The target is UPF0102 protein Mmc1_3298 from Magnetococcales.

Target sequence: MGFLTPKSFGEQAEDFACKMMKKKGYHILQRNARSRYGELDIIALHGEVVVFCEVKARQGAVSGSAGEAIDGRKQRQLGRLAEAWRLANPAWMAAPCRFDAVLVAREAQGWHAEIVQDAFQLGW

Starting minibinder sequence: MTKKETRALIVRIGASILEGFLKELDGSGLKVSSDEKLEIMAEARRAVVKALREIFRELRRRNGQ

Structure prediction before any mutation:
């Protein structure tokens, strides 16, 4: 009976984000990567670039209120998560990287997503 | 060598250098917190990649590429 447990809104949004990313040429390497610094939602390749991606989900239209910028504390956390991941994945230690966000909205007509490439840059 | 091949070589060489550095750092006996290790490795990565990019840019220039 547990096999039919409904996915949460967040899980559904992340699934849709991955579907959209694959359609846009990303190759998903890992989801929900955990470390002592928290959890990265999605890690992917886009061309030669390792992409650390956060999914931001909401009910309603995305275009009506541009997604909030990722604040400096969250940016530093994401930076540490990315570095921790590189230590665990040595082949990628010197690969170029960036931080993307996927803005996901659930509307009456279905799911919509916008990929924001290079949503912020760390000084590293 | 093409620009793409150069970028790939930098990634492979850089990964090898950084992995070796991490292993030696871990075995050194120096007291390094987890947070410090991340900062050290990020700084090392920036330095290594920058140096490799400069070296290969000059090597390609000298070879007419």
């Amino acid at each position: 009976m547990g096999f039919l447990t409904p996915k949460s809104f967040g899980e559904q949004a992340e699934d849709f984000a991955c579907k959209m990313m694959k359609k846009k040429g990303y190759h998903i390497l890992q989801r929900n990567a955990r470390s002592r610094y928290g959890e990265l939602d999605i890690i992917a390749l886009h061309g030669e670039v390792v992409v650390f991606c956060e999914v931001k989900a909401r009910q309603g239209a995305v275009s009506g209120s541009a997604g909030e910028a990722i604040d400096g504390r969250k940016q530093r956390q994401l930076g540490r998560l990315a570095e921790a991941w590189r230590l665990a994945n040595p082949a990628w230690m010197a690969a170029p990287c960036r931080f993307d966000a996927v803005l996901v909205a659930r509307e009456a007509q279905g799911w919509h997503a916008e990929i924001v490439q290079d949503a912020f840059q760390l000084g590293w | 060598m093409t620009k793409k091949e150069t970028r790939a070589l930098i990634v492979r060489i850089g990964a090898s250098i950084l992995e070796g550095f991490l292993k030696e750092l871990d075995g050194s006996g120096l007291k390094v917190s987890s947070d410090e290790k991340l900062e050290i490795m990020a700084e090392a990565r920036r330095a290594v990649v920058k140096a490799l990019r400069e070296i290969f840019r000059e090597l390609r220039r000298r070879n007419g590429q």

All structures and outcomes here come from computation, not from experiment.

The first candidate changes A to T at position 15, where alanine in the binder's first helix rests against target A91. Is it predicted to outperform the template, meaning the best design so far, which for now is the starting sequence?

Result: No, it is predicted to underperform badly. Threonine keeps the contact and adds a hydrogen bond to the backbone of target A94, but binder L38 loses target R80. A larger, branched side chain may fit poorly this close to the target.

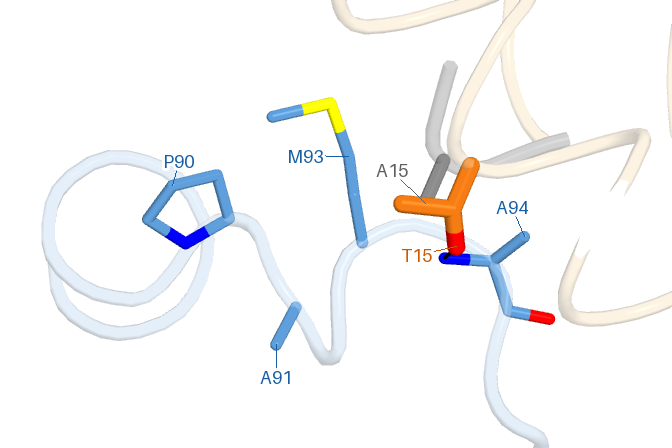
A to T at position 15, with the old side chain gray, the new one orange, and target P90, A91, M93 and A94 blue. In every panel, a dashed line is a polar contact in that particular model; the description keeps to bonds found in a majority of the models.

The next candidate changes S to W at position 34, E to Q at position 39 and V to L at position 49, all in the second helix. Binder S34 touches target R36, binder V49 touches target A94, and E39 has no steady partner. Would it bind more weakly than the template, or more strongly?

Result: More weakly, by prediction. Tryptophan spreads across target R36, Y37 and L87, glutamine finds no partner, and leucine only grazes target A94. The added contact brings no net benefit, though no single change can be blamed.

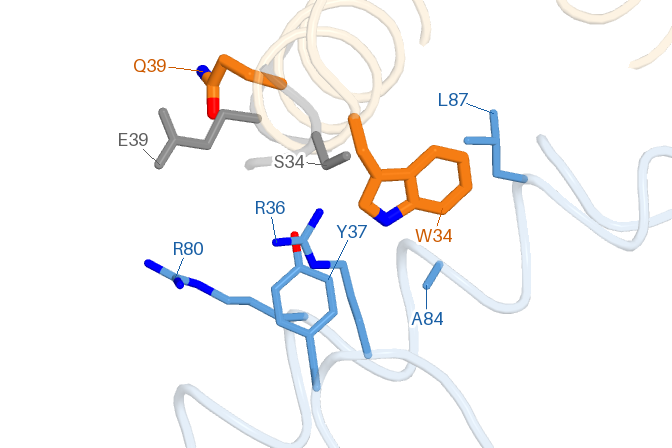
S to W at position 34 and E to Q at position 39, with target R36, Y37, R80 and L87.

Now the changes are S to D at position 34, A to Y at position 42 and V to I at position 49. The old residues touch target R36, E83 and A94, respectively. How does this candidate compare with the template?

Result: It is predicted to bind better and becomes the template. The binder shifts: tyrosine lies against target G79 and R80, isoleucine meets target G123 and W124, and aspartate has no lasting contact. Binder R7 moves its salt bridge from target E48 to D118. The larger side chains may favor this new placement, but the credit belongs to the three changes together.

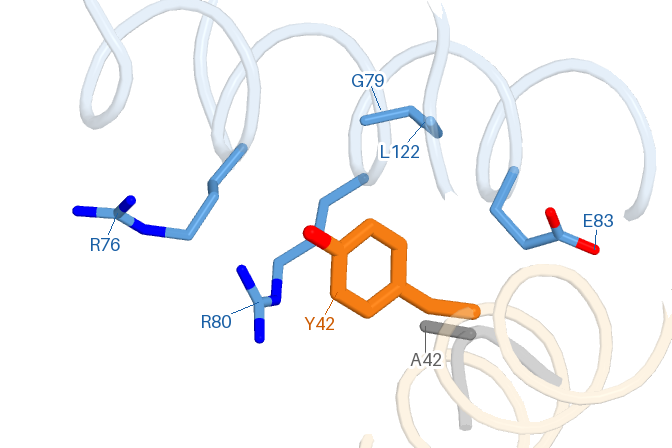
A to Y at position 42 near target G79, R80 and E83, with the old binder laid onto the new pose.

Binder R45 forms a salt bridge with target E83 and lies against target R86, despite their shared positive charge. After R to W at position 45, is the candidate a worse binder than the template?

Result: Yes, predicted binding is far worse, and no reliable placement emerges. A bulky, neutral ring cannot replace the charge pairing with target E83, which probably helps hold the second helix in position.

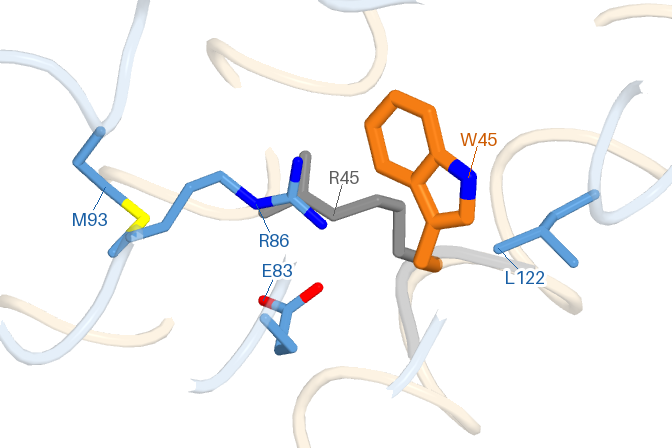
R to W at position 45, laid onto the earlier pose beside target E83 and R86.

Binder E19 sits against M93 and A94, two nonpolar target residues. Does a candidate with E to G at position 19 outperform the template?

Result: No, they are predicted to perform alike, and the template stays. Glycine only brushes those residues, while binder A15 gains target A95. Glutamate's charge seems unnecessary here.

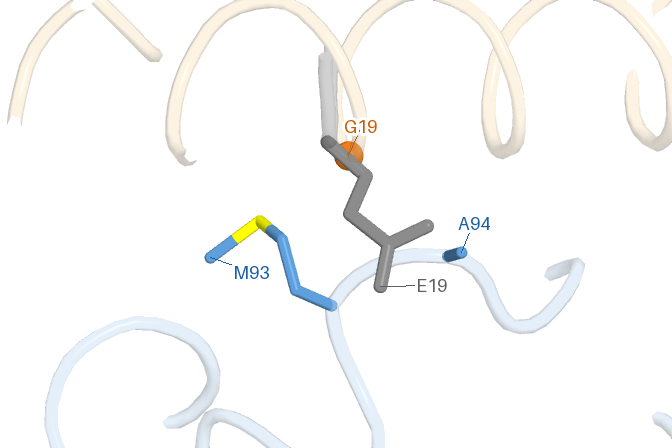
E to G at position 19, beside target M93 and A94.

Another candidate changes V to A at position 11, D to L at position 35 and R to V at position 53. The original valine touches target P96 and C97, and the arginine touches target W124. The aspartate forms a salt bridge with target R36 and a hydrogen bond with target Y37. Would binding be weaker or stronger?

Result: Probably neither; the predictions are roughly equal, so the template stays. Alanine makes only faint contact, leucine rests on target Y37, and the new valine has no steady partner. The lost interactions may be dispensable, or leucine's packing may offset them.

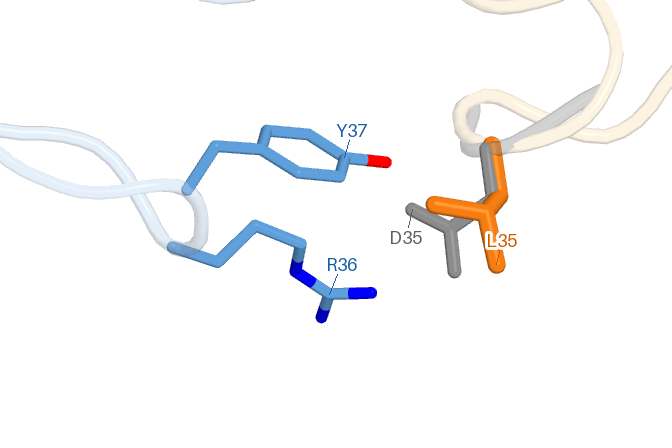
D to L at position 35, beside target R36 and Y37.

Consider I to V at position 10, L to I at position 38 and Y to A at position 42. In the template, I10 touches target W124, L38 sits among target Y37, E83, A84 and L87, and Y42 covers target G79 and R80. How does binding compare after these changes?

Result: It is predicted to be worse. Position 38 keeps its partners and adds target R80, but valine loses target W124 and alanine retains only target R80. Shrinking two side chains plausibly costs useful packing, although neither change is tested alone.

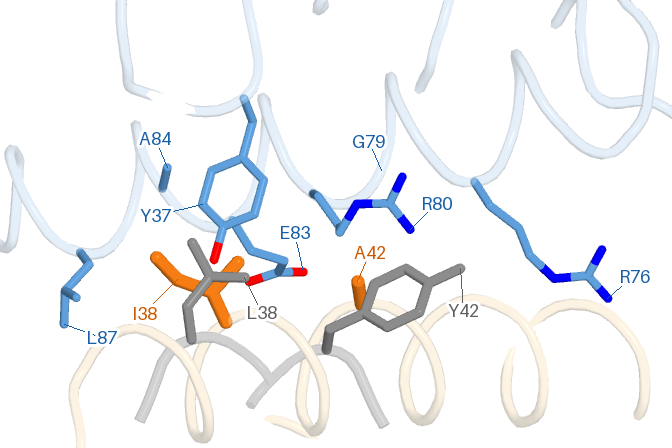
L to I at position 38 and Y to A at position 42, with target Y37, G79, R80 and L87.

Binder R7 forms a salt bridge with target D118 and lies along target Q121 and W124. Is the candidate with R to E at position 7 a worse binder than the template?

Result: Yes, it is expected to bind far worse. Glutamate merely skims target Q121. Reversing the charge removes the bridge and probably creates repulsion with target D118, and a new bridge from binder R12 to target E48 does not compensate.

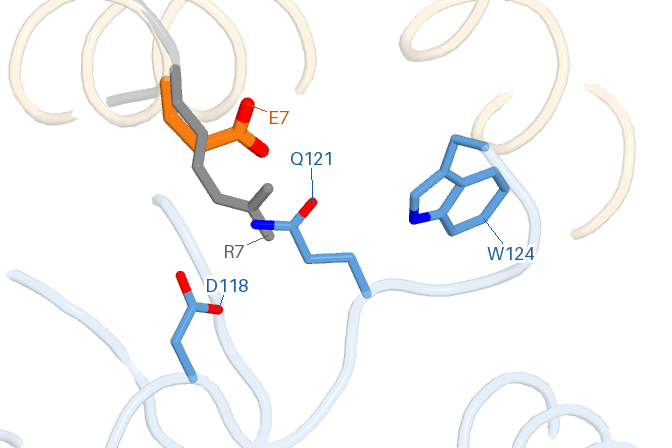
R to E at position 7, with target D118, Q121 and W124.

In the current template, E39 lies against target R80 and forms a salt bridge with it. Does a candidate with E to Q at position 39 outperform the template?

Result: No, it underperforms in the prediction. Glutamine hardly reaches target R80. Because the two side chains are similar in size, the missing negative charge is the likely cause.

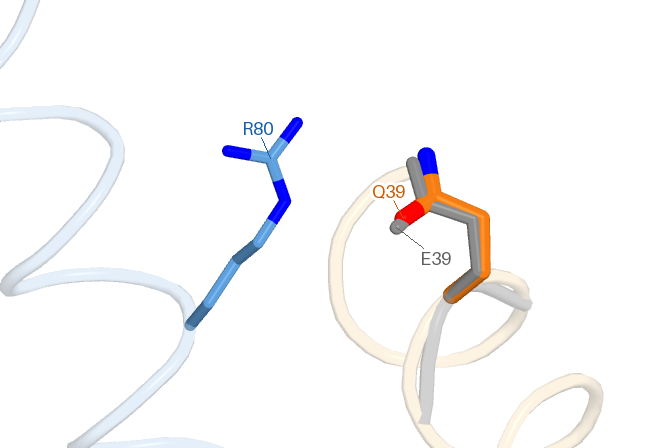
E to Q at position 39, beside target R80.

This candidate combines I to M at position 10, L to M at position 22 and R to N at position 45. The isoleucine touches target W124, the leucine touches target L87 and M93, and the arginine pairs with target E83. Would it bind more weakly or more strongly than the template?

Result: Much more weakly, according to the prediction, which finds no dependable arrangement for the complex. Asparagine is short and uncharged, so loss of the salt bridge is a reasonable suspect, though the methionines may contribute.

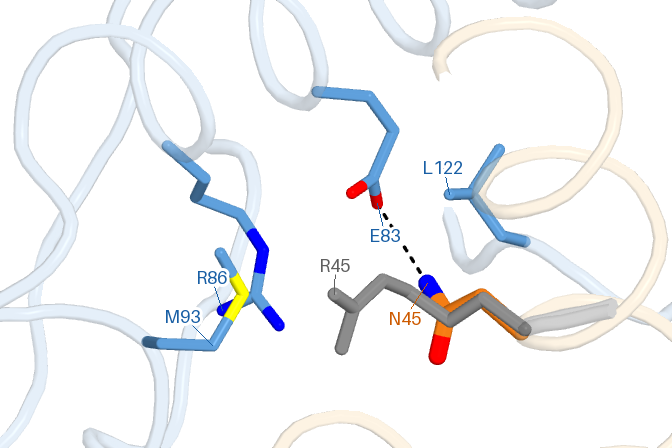
R to N at position 45, with target E83 and R86.

Take R to E at position 7, I to V at position 10 and Y to K at position 42. The arginine pairs with target D118, the isoleucine meets target W124, and the tyrosine rests on target G79 and R80. How does the candidate compare with the template?

Result: Its modelled binding is worse. Positions 7 and 10 lose steady contact, and lysine just grazes target E83. The binder shifts, moving its V11 from target P96 to A94 and A95. This rearrangement might explain why the loss is smaller than with the change at position 7 alone.

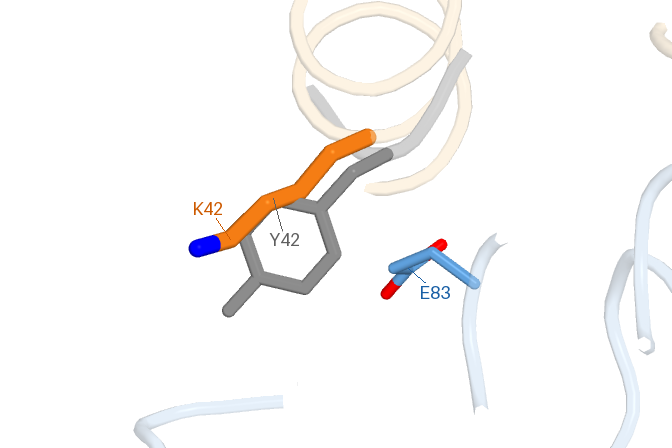
Y to K at position 42 near target E83, with the old binder laid onto the new pose.

Binder M41 leans on E83 in a target helix. Does M to I at position 41 make a worse binder than the template?

Result: Yes, a far worse one by prediction. Isoleucine keeps target E83 and adds target L87, while binder L22 loses that same leucine and binder I49 loses target G123. These small differences hardly explain so large a drop. Branching near the backbone may fit less well than methionine's flexible chain.

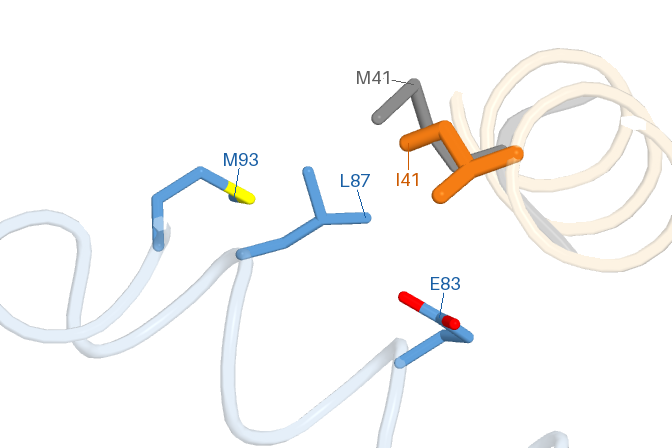
M to I at position 41, with target E83, L87 and M93.

The same methionine against target E83 is replaced again, now by M to K at position 41. Does this candidate outperform the template?

Result: No, it is predicted to underperform severely, with no trustworthy binding position. Lysine is flexible and could in principle pair with target E83, but its charge may be costly in a tightly packed spot. Both replacements fit a preference for an unbranched, nonpolar chain.

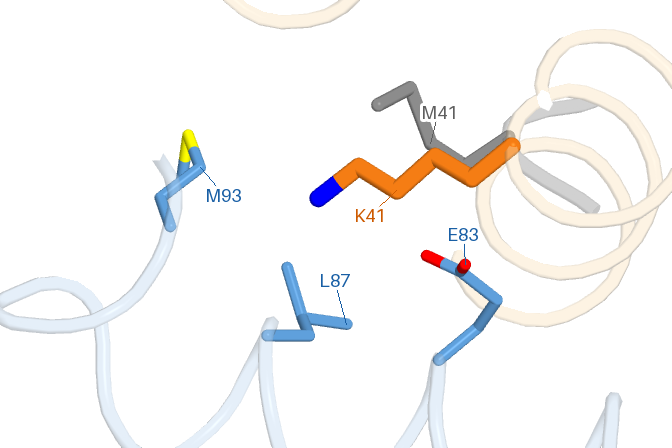
M to K at position 41, with target E83, L87 and M93.

Next come K to E at position 3, A to N at position 15 and Y to A at position 42. The lysine has no regular partner, the original alanine touches target A94, and the tyrosine touches target G79 and R80. Would binding be weaker or stronger than the template's?

Result: Far weaker, in the prediction, and the binder's placement is uncertain. Crowding at position 15 would echo the threonine result, and losing the tyrosine ring may add to it, but the effects cannot be separated.

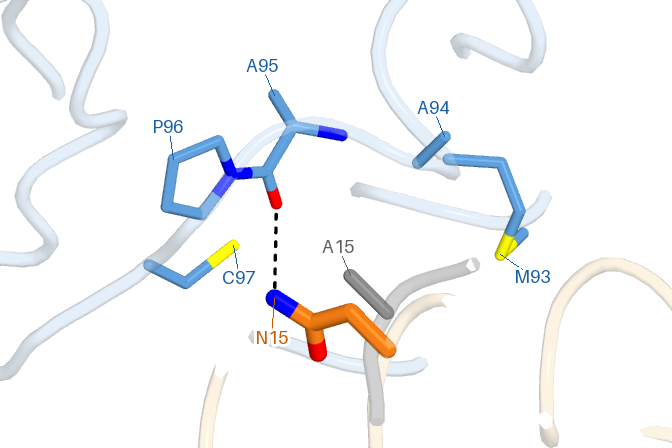
A to N at position 15, near target A94, A95 and P96.

A further candidate changes R to Y at position 7, E to L at position 19 and R to A at position 46. Binder R7 pairs with target D118, binder E19 meets target M93 and A94, and binder R46 brushes target L122 and G123. How does it compare with the template?

Result: It is computed to bind far worse. Leucine keeps both partners and alanine lightly touches target W124, but tyrosine makes no stable contact. Losing the arginine at position 7 is the likeliest cause, given the earlier single change there.

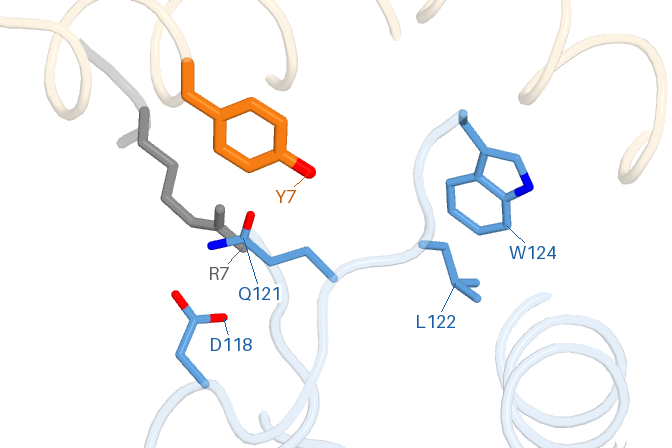
R to Y at position 7, with target D118, Q121 and W124.

Suppose the changes are E to N at position 19, Y to E at position 42 and R to Y at position 45. The original glutamate touches target M93 and A94, the tyrosine covers target G79 and R80, and the arginine bridges to target E83. Is this a worse binder than the template?

Result: Yes, it is expected to bind far worse, and no convincing complex is modelled. The other changes may matter, but the outcome matches both earlier candidates that replace binder R45.

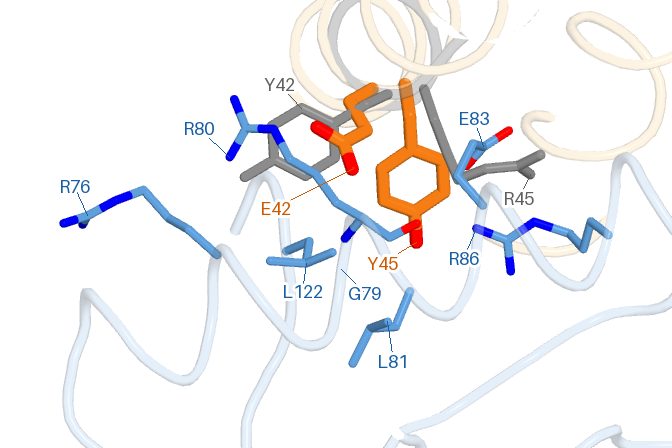
R to Y at position 45 and Y to E at position 42, laid onto the earlier pose near target G79, R80, E83 and R86.

The template's E19 still rests against target M93 and A94. Does a candidate with E to A at position 19 outperform the template?

Result: Yes, it is predicted to outperform it and becomes the template. Alanine touches the same residues, so contacts alone do not explain the gain. It may remove an awkward charge from a nonpolar patch while supplying packing and helix stability that glycine lacks.

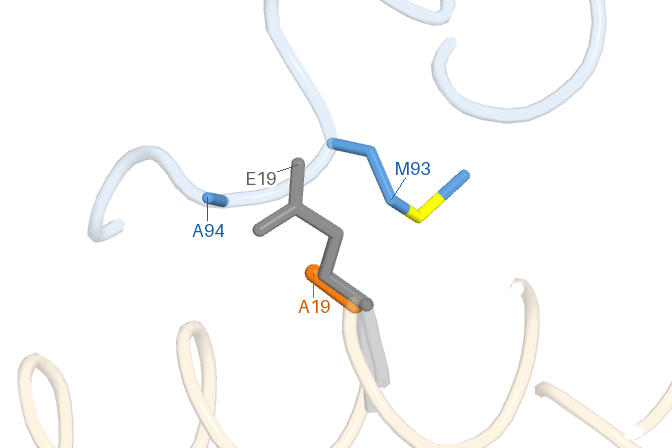
E to A at position 19, beside target M93 and A94.

The best design overall carries E to A at position 19, S to D at position 34, A to Y at position 42 and V to I at position 49. It is predicted to bind far better than the starting design, and its interface is modelled with confidence.

Final sequence: MTKKETRALIVRIGASILAGFLKELDGSGLKVSDDEKLEIMYEARRAVIKALREIFRELRRRNGQ

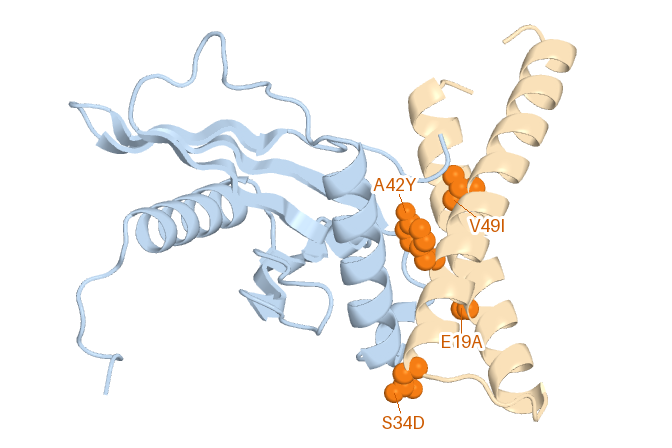
The whole final complex, with the target pale blue, the binder pale orange and the side chains that differ from the start as orange spheres.

For this target, the predictions favor three charge pairings: arginine at binder position 7 with target D118, arginine at position 45 with target E83, and glutamate at position 39 with target R80. Around them, they favor methionine at position 41 and small alanines at positions 15 and 19, beside target A94. Tyrosine at position 42 against target G79 and R80, and isoleucines at positions 10 and 49 against target W124, also look useful, though that evidence comes only from combined changes. Binder positions 11, 35 and 53 appear more tolerant.

The predictions argue against replacing the arginine at position 7 or 45, neutralizing position 39, enlarging position 15, or putting isoleucine or lysine at position 41. They favor matched charges and side chains of suitable size and shape over simply adding contacts.